User: The target is an Rha family transcriptional regulator from Enterobacterales, or possibly one domain of it, and the design is an 88-residue minibinder.

Target sequence: MNRNQLVKLIHVAKRDRKLDDDTYRQFLINYAGVNSTKDMTDQQLQQVLDAMKQLGFKVKSAKPHKITATDAQSKKIRALWLEMADEGYIRDSSERAINAYAHRITGVGRLDWLSTDQASRVIESLKKWQARERKAQSVE

Starting binder: SVEAERKARQYVEQISKLASKARRAFEKGDLESVINYYKTAVMFYNRMVKKYKSKIDRRIFREISREAKRRIREAERLAEELAERLRQ

Backbone model:
């Protein structure tokens, strides 16, 4: 992706996420160290775009048959949580406990409000936890 | 360090402004904006932790971050309340 495309996507993301100018400038400073895309390297532009994706900005794919990932990811998180509870690794199977876990990983306190990137982080975290517990139960 | 503490406090100020903007959006009934301000505040908090927590005494960092956490919880409650109103 070239520089002009990155700058364009960042401006689209600002509009899509309804960021007022003050919040947008602070976002740029926090993730790139400067308050204008004009002053950024390509690496800094990519860092800002990645942060916009974390906030929930979705870059449309040339392959549009992708299904709504957040609903599927929420179901996967719940299924993993319940599976681990059944395996004895998790004591509290309630939705409150799932939300508390997601909060610890992402800072967002509701599963339904996770971006696709955030939900992926929770899934990966749960899979790693499950793998560690399964290894701890092995004879070796 | 004194520099890391100053930078972390700047993040707390930004988070407080975002929480106030979430309140304004709540008063307008704009759920999408409330959620977006809340999520932006969470992202700024996570960035602050990543960059500065290890550079600041644990007790001092806990003190610095207390207001930010409180304001983020406020924004979360507003989003939850507005989401519930709109389901009815």
């Amino acid at each position: 992706m070239n520089r002009n495309q990155l700058v364009k996507l960042i401006h689209v993301a600002k509009r899509d996420r309804k960021l007022d100018d003050d919040t947008y400038r602070q976002f740029l400073i926090n993730y790139a160290g400067v308050n204008s895309t004009k002053d950024m390297t390509d690496q800094q532009l990519q860092q800002v775009l990645d942060a916009m994706k974390q906030l929930g900005f979705k870059v449309k794919s040339a392959k549009p048959h992708k299904i709504t990932a957040t609903d599927a990811q929420s179901k996967k998180i719940r299924a993993l949580w319940l599976e681990m509870a059944d395996e004895g690794y998790i004591r509290d199977s309630s939705e409150r406990a799932i939300n508390a876990y997601a909060h610890r990983i992402t800072g967002v306190g509701r599963l339904d409000w996770l971006s696709t990137d955030q939900a992926s982080r929770v899934i990966e975290s749960l899979k790693k936890w499950q793998a560690r517990e399964r290894k701890a139960q092995s004879v070796e | 360090s004194v520099e890391a503490e100053r930078k972390a406090r700047q993040y707390v100020e930004q988070i407080s402004k975002l929480a106030s903007k979430a309140r304004r959006a709540f008063e307008k009934g704009d759920l999408e904006s409330v959620i977006n301000y809340y999520k932006t505040a969470v992202m700024f908090y996570n960035r602050m932790v990543k960059k500065y927590k290890s550079k600041i005494d644990r007790r001092i960092f806990r003190e610095i971050s207390r207001e930010a956490k409180r304001r983020i919880r406020e924004a979360e409650r507003l989003a939850e309340e507005l989401a519930e109103r709109l389901r009815q």

Where does the binder sit?

Reply: It lies across target residues from R17 to Y31, A51 to G56 and T106 to Q118, mostly using its second helix. The structures and binding effects described here, however believable, are computed rather than measured. Each trial makes one substitution in the template, the best design so far.

User: Does S33D strengthen the binder's hold on the target?

Reply: No, predicted binding gets weaker. In helix 2, serine and aspartate alike only graze target K18, so the added charge finds no salt bridge. Binder K21 also stops packing against target D20, which may contribute.

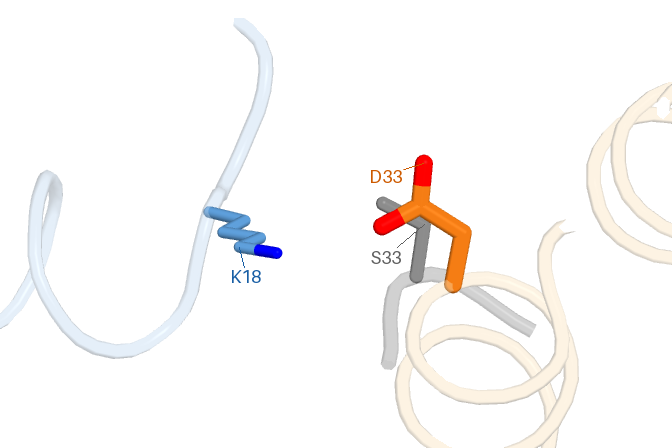
S33D beside target K18, with the old side chain gray, the new one orange and target residues blue. Dashes in these pictures mark polar contacts in a single prediction; the text counts only contacts that most of the models share.

User: Does K51R gain or lose affinity compared with the template?

Reply: Neither; predicted affinity is conserved. The helix 2 lysine has no steady target contact, and arginine merely brushes target N30 while keeping the same charge.

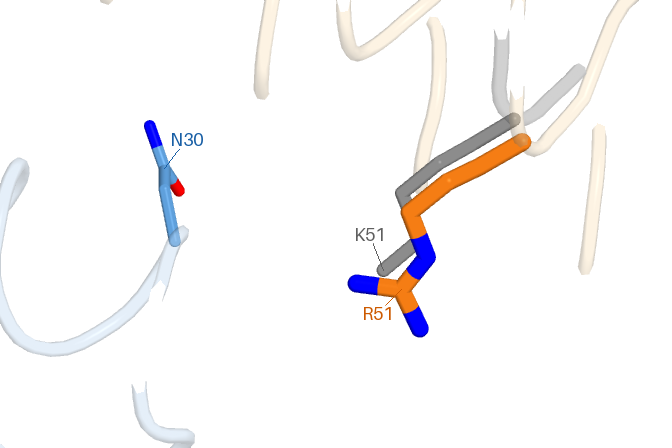
K51R with target N30.

User: What's the effect of N36T on binding?

Reply: Positive, as predicted, so N36T enters the template. The helix 2 asparagine hydrogen-bonds to target R17, including its backbone, whereas threonine only lightly touches target R17, L19 and L55. However, binder K39 no longer sits close to target R17, and less repulsion between these positive charges may outweigh the lost bonds.

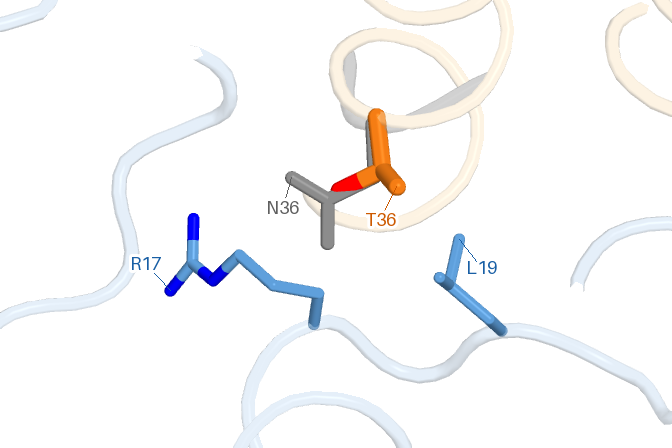
N36T with target R17 and L19.

User: Does F44N retain less affinity than the template?

Reply: Yes, it is predicted to retain far less. The helix 2 phenylalanine rests against target Q26, F27 and Y31. Asparagine trades that for a hydrogen bond to target N30, probably poor compensation for a large nonpolar surface. Binder L18 also loses its packing with target T23.

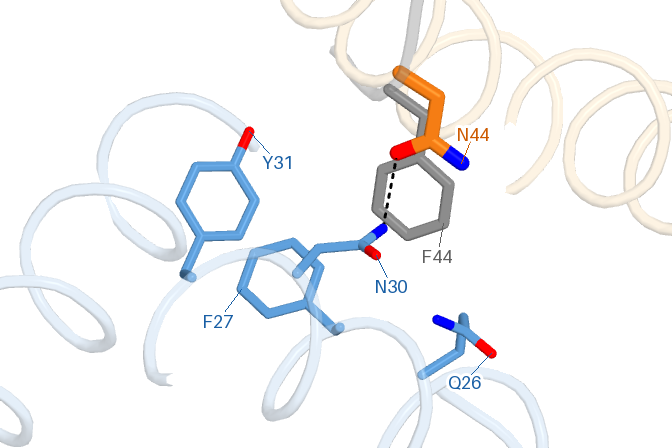
F44N with target Q26, F27, N30 and Y31.

User: Does Q14L tighten binding?

Reply: No, modelled binding weakens. The helix 1 glutamine hydrogen-bonds to target Q26 and N30. Leucine keeps the packing against Q26 but cannot form those bonds, and a new one between binder Y11 and target N30 apparently falls short of replacing them.

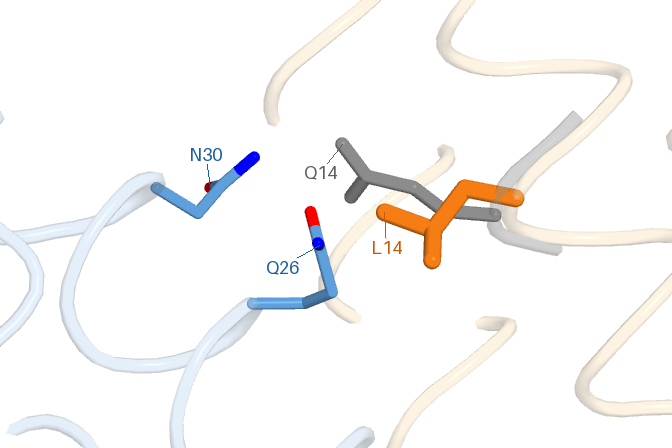
Q14L with target Q26 and N30.

User: Is affinity gained or lost with R47L?

Reply: It gains predicted affinity, and R47L is carried forward. Both side chains reach from helix 2 to lie against target N30 and Y31. Arginine's hydrogen bond to the N30 backbone goes, but binder K51 now supplies one. Leucine plausibly covers this patch without the cost of partly burying a charge.

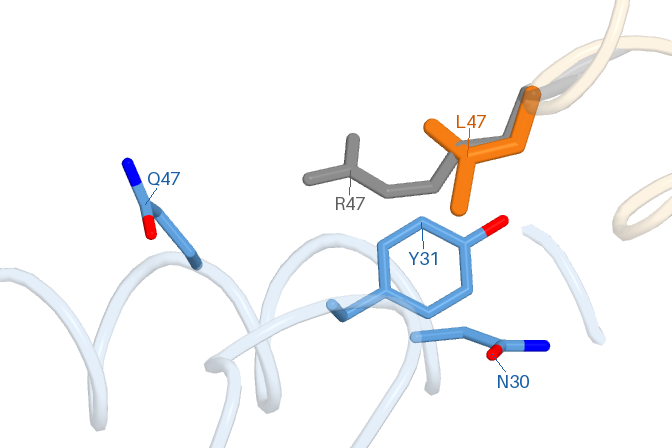
R47L with target N30, Y31 and Q47.

User: How does K21N affect binding?

Reply: Negatively, and the predicted drop is large. The helix 1 lysine forms salt bridges with target D20 and D22 and a hydrogen bond with target T23. Short, neutral asparagine hardly reaches D20 and T23, suggesting that this acidic patch needs a long, positive partner.

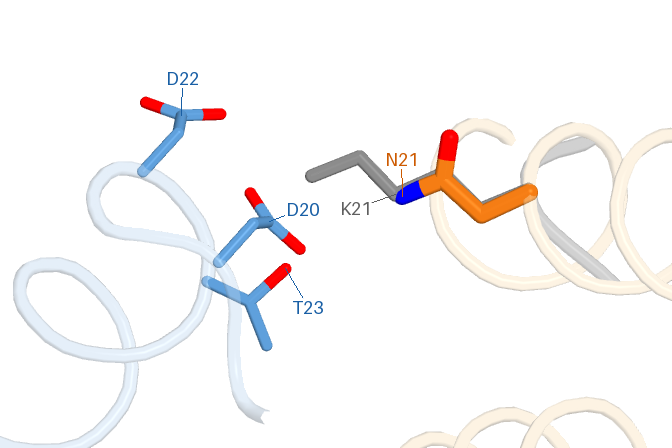
K21N with target D20, D22 and T23.

User: Does E80N leave the binder with less affinity?

Reply: No, computed affinity is about the same. The helix 3 glutamate skims target R110 and W113. Asparagine adds a hydrogen bond to R110 without evident benefit, so the template keeps E80.

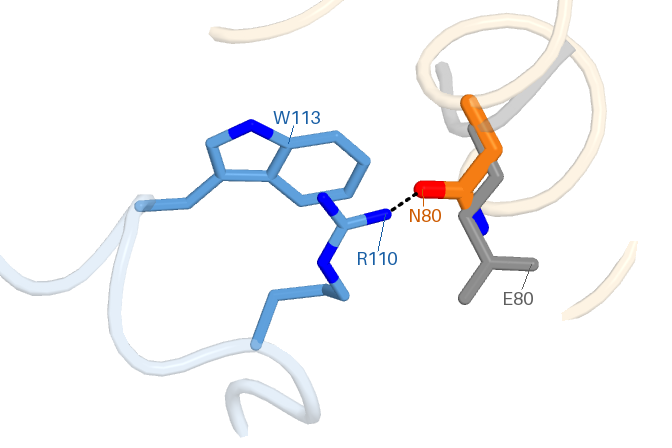
E80N with target R110 and W113.

User: Does Y11Q give a stronger hold?

Reply: No, predicted binding stays roughly level, and the template is unchanged. In helix 1, tyrosine's packing against target N30 gives way to a hydrogen bond from glutamine. Binder Q14 meanwhile loses its own bond to N30, so the changes may cancel.

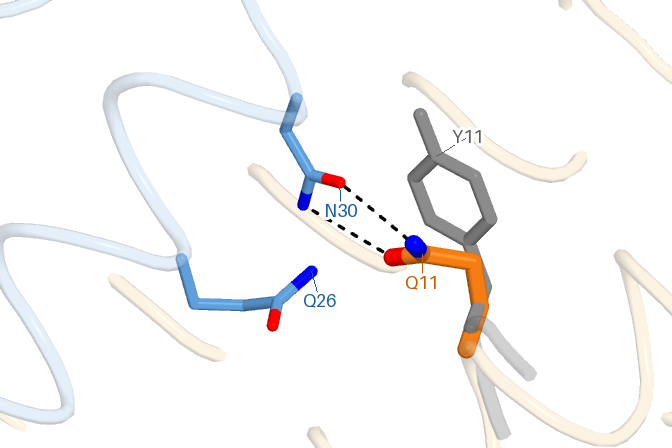
Y11Q with target Q26 and N30.

User: Does F44T gain or lose affinity?

Reply: It loses affinity in the prediction. Phenylalanine in this template nestles against target Q26, F27, N30 and Y31, while threonine, probably too small to span them, just grazes N30. Binder Y11 and L18 also lose their packing with target N30 and T23, respectively.

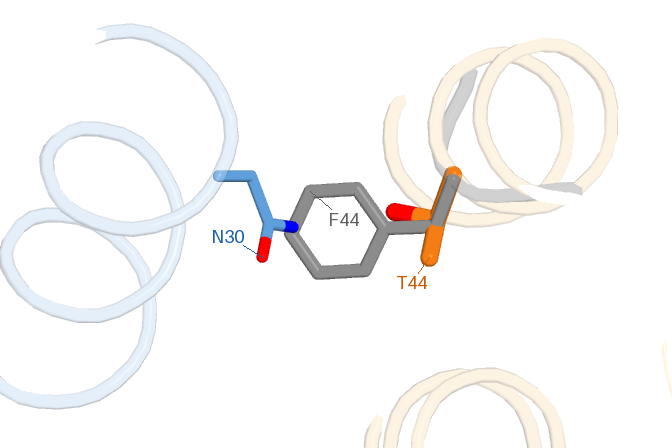
F44T with target N30, the old binder laid onto the new pose.

User: What's the effect of F44W?

Reply: Negative, by a wide predicted margin. The variant cannot be placed on the target with confidence, so what replaces phenylalanine's contacts is unknown. Tryptophan may be too bulky, but no contacts confirm that.

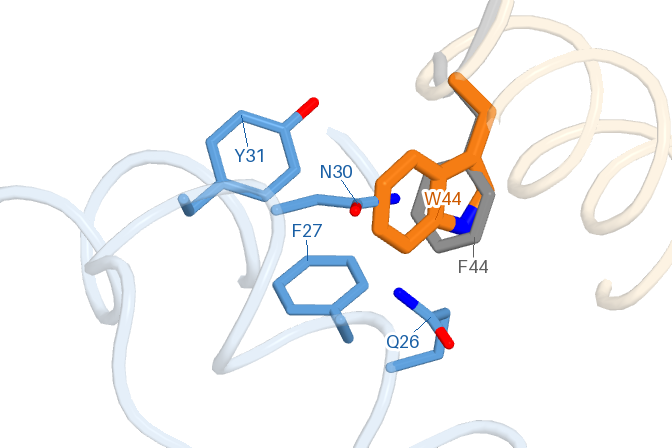
F44W laid onto the earlier design's pose, with target Q26, F27, N30 and Y31.

User: Does L47A keep less affinity than the template?

Reply: Yes, much less is expected. Leucine covers target N30 and Y31, but alanine scarcely meets Y31. Binder F44 also loses its packing with N30, and binder Y37 its hydrogen bond to target D20. Removing arginine's charge therefore seems insufficient: this position also needs bulk.

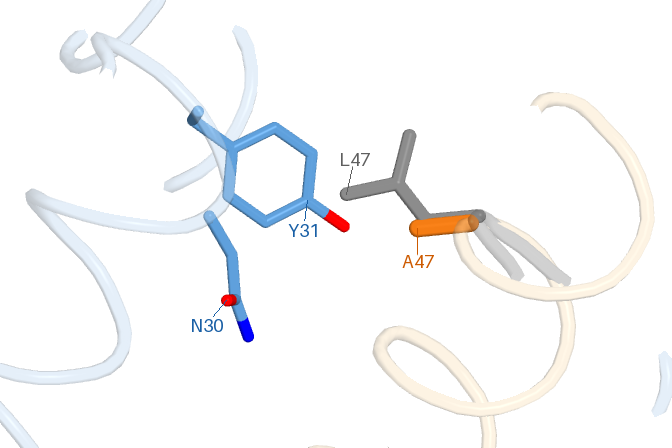
L47A with target N30 and Y31.

User: Does Q14H strengthen binding?

Reply: No, computed binding is weaker. Histidine keeps the packing against target Q26 and hydrogen-bonds to it, but lacks glutamine's bond to target N30. Leucine lacks it too, hinting that it matters. The bond from binder Y37 to target D20 also disappears.

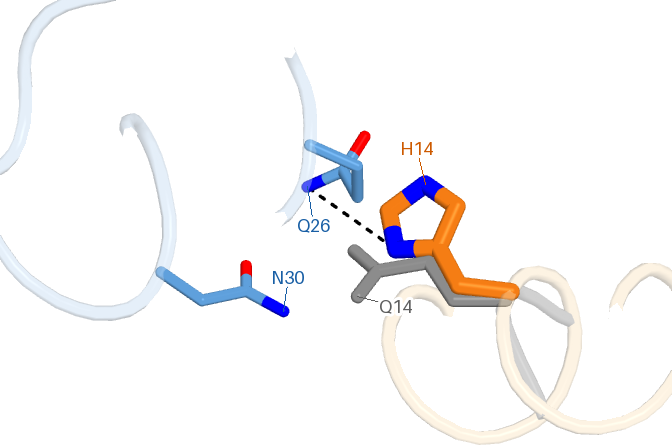
Q14H with target Q26 and N30.

User: Does affinity rise or fall with F44H?

Reply: Predicted affinity falls sharply. Of phenylalanine's packing partners, histidine keeps only target F27, though it hydrogen-bonds to target N30. Binder L18 again stops packing against target T23. A ring alone seems inadequate; size and nonpolar character probably both count.

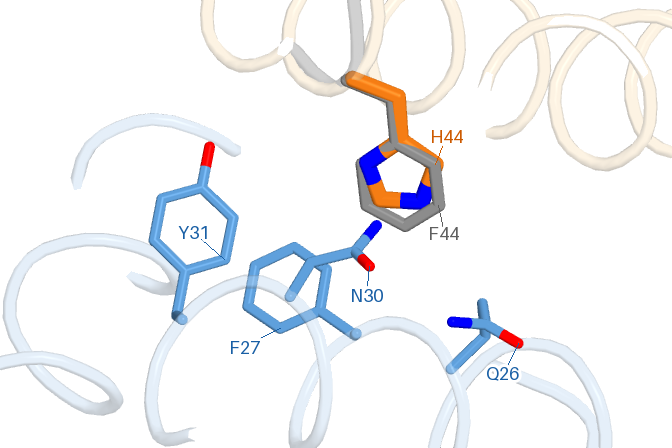
F44H with target Q26, F27, N30 and Y31.

User: What is the effect of T40M?

Reply: Positive, according to the prediction, and T40M joins the template. The helix 2 threonine only skims target L19, T23, F27 and L55, while the longer, flexible methionine settles against them, likely filling a largely hydrophobic hollow. Elsewhere, binder E32 gains a salt bridge and binder T36 a hydrogen bond with target R17, while binder K21 loses its bond to target T23.

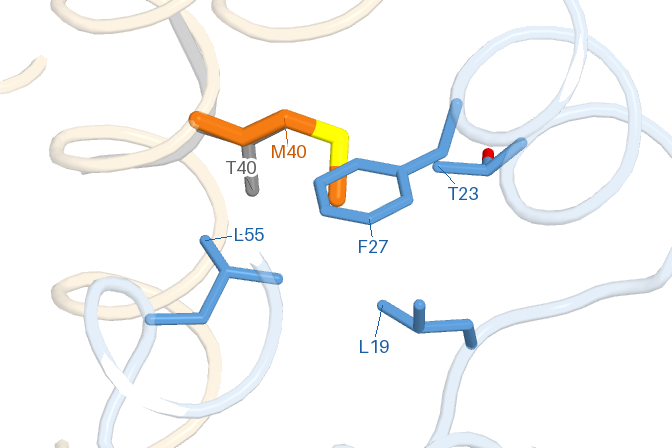
T40M with target L19, T23, F27 and L55.

User: Does Y38L retain less affinity?

Reply: No, modelled affinity is about equal, and the template keeps Y38. This helix 2 tyrosine hydrogen-bonds to the backbone of target G109 and leans on target W113, whereas leucine makes no lasting contact. Binder I35 and K39 lose contacts with W113 too. The contacts don't explain why this costs so little.

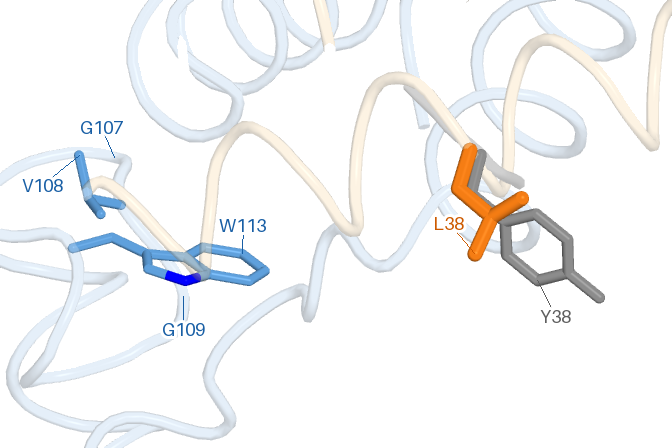
Y38L with target G107, V108, G109 and W113.

User: Does I35L firm up the hold on the target?

Reply: No, predicted binding stays roughly where it is, so I35L is not adopted. Both similarly sized side chains reach from helix 2 to rest on target W113. Binder E80 gains a salt bridge with target R110 while binder K21 loses one with target D22, possibly an even trade.

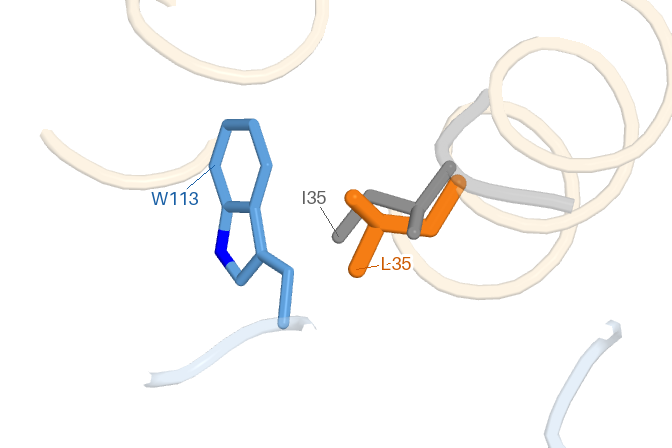
I35L with target W113.

User: Which design is best overall?

Reply: N36T+R47L+T40M, which is predicted to bind far better than the starting design and has a confidently modelled interface.

Final binder: SVEAERKARQYVEQISKLASKARRAFEKGDLESVITYYKMAVMFYNLMVKKYKSKIDRRIFREISREAKRRIREAERLAEELAERLRQ

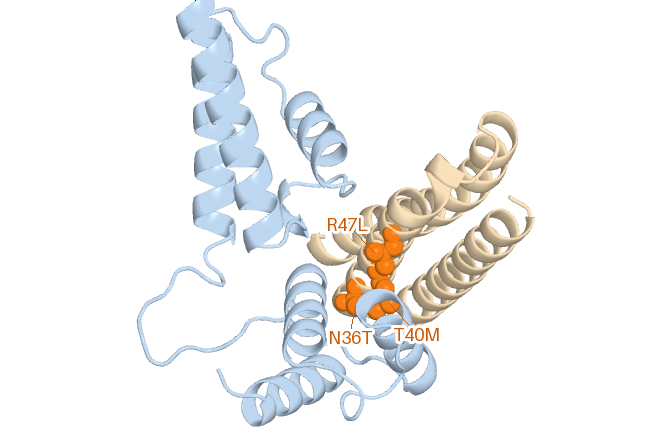
The whole final complex, with the target pale blue, the binder pale orange and the side chains of N36T+R47L+T40M as orange spheres.

User: What does this target want from a binder?

Reply: The predictions favor a well-fitted hydrophobic face on helix 2. That means methionine at binder position 40 against target L19, F27 and L55, phenylalanine at 44 against target F27 and Y31, and leucine at 47 over target N30 and Y31. Binder M43 shares this surface, though no trial tests it.

Around that core, they favor lysine at binder position 21 for target D20 and D22, glutamine at 14 to hydrogen-bond with target N30, and threonine over asparagine at 36, beside target R17. Binder positions 11, 35, 38, 51 and 80 each tolerate the one substitution tried.

The binder changes to avoid, on these predictions, are aspartate at 33, leucine or histidine at 14, a short neutral residue at 21, a tiny one at 47, and smaller, more polar or bulkier replacements for F44.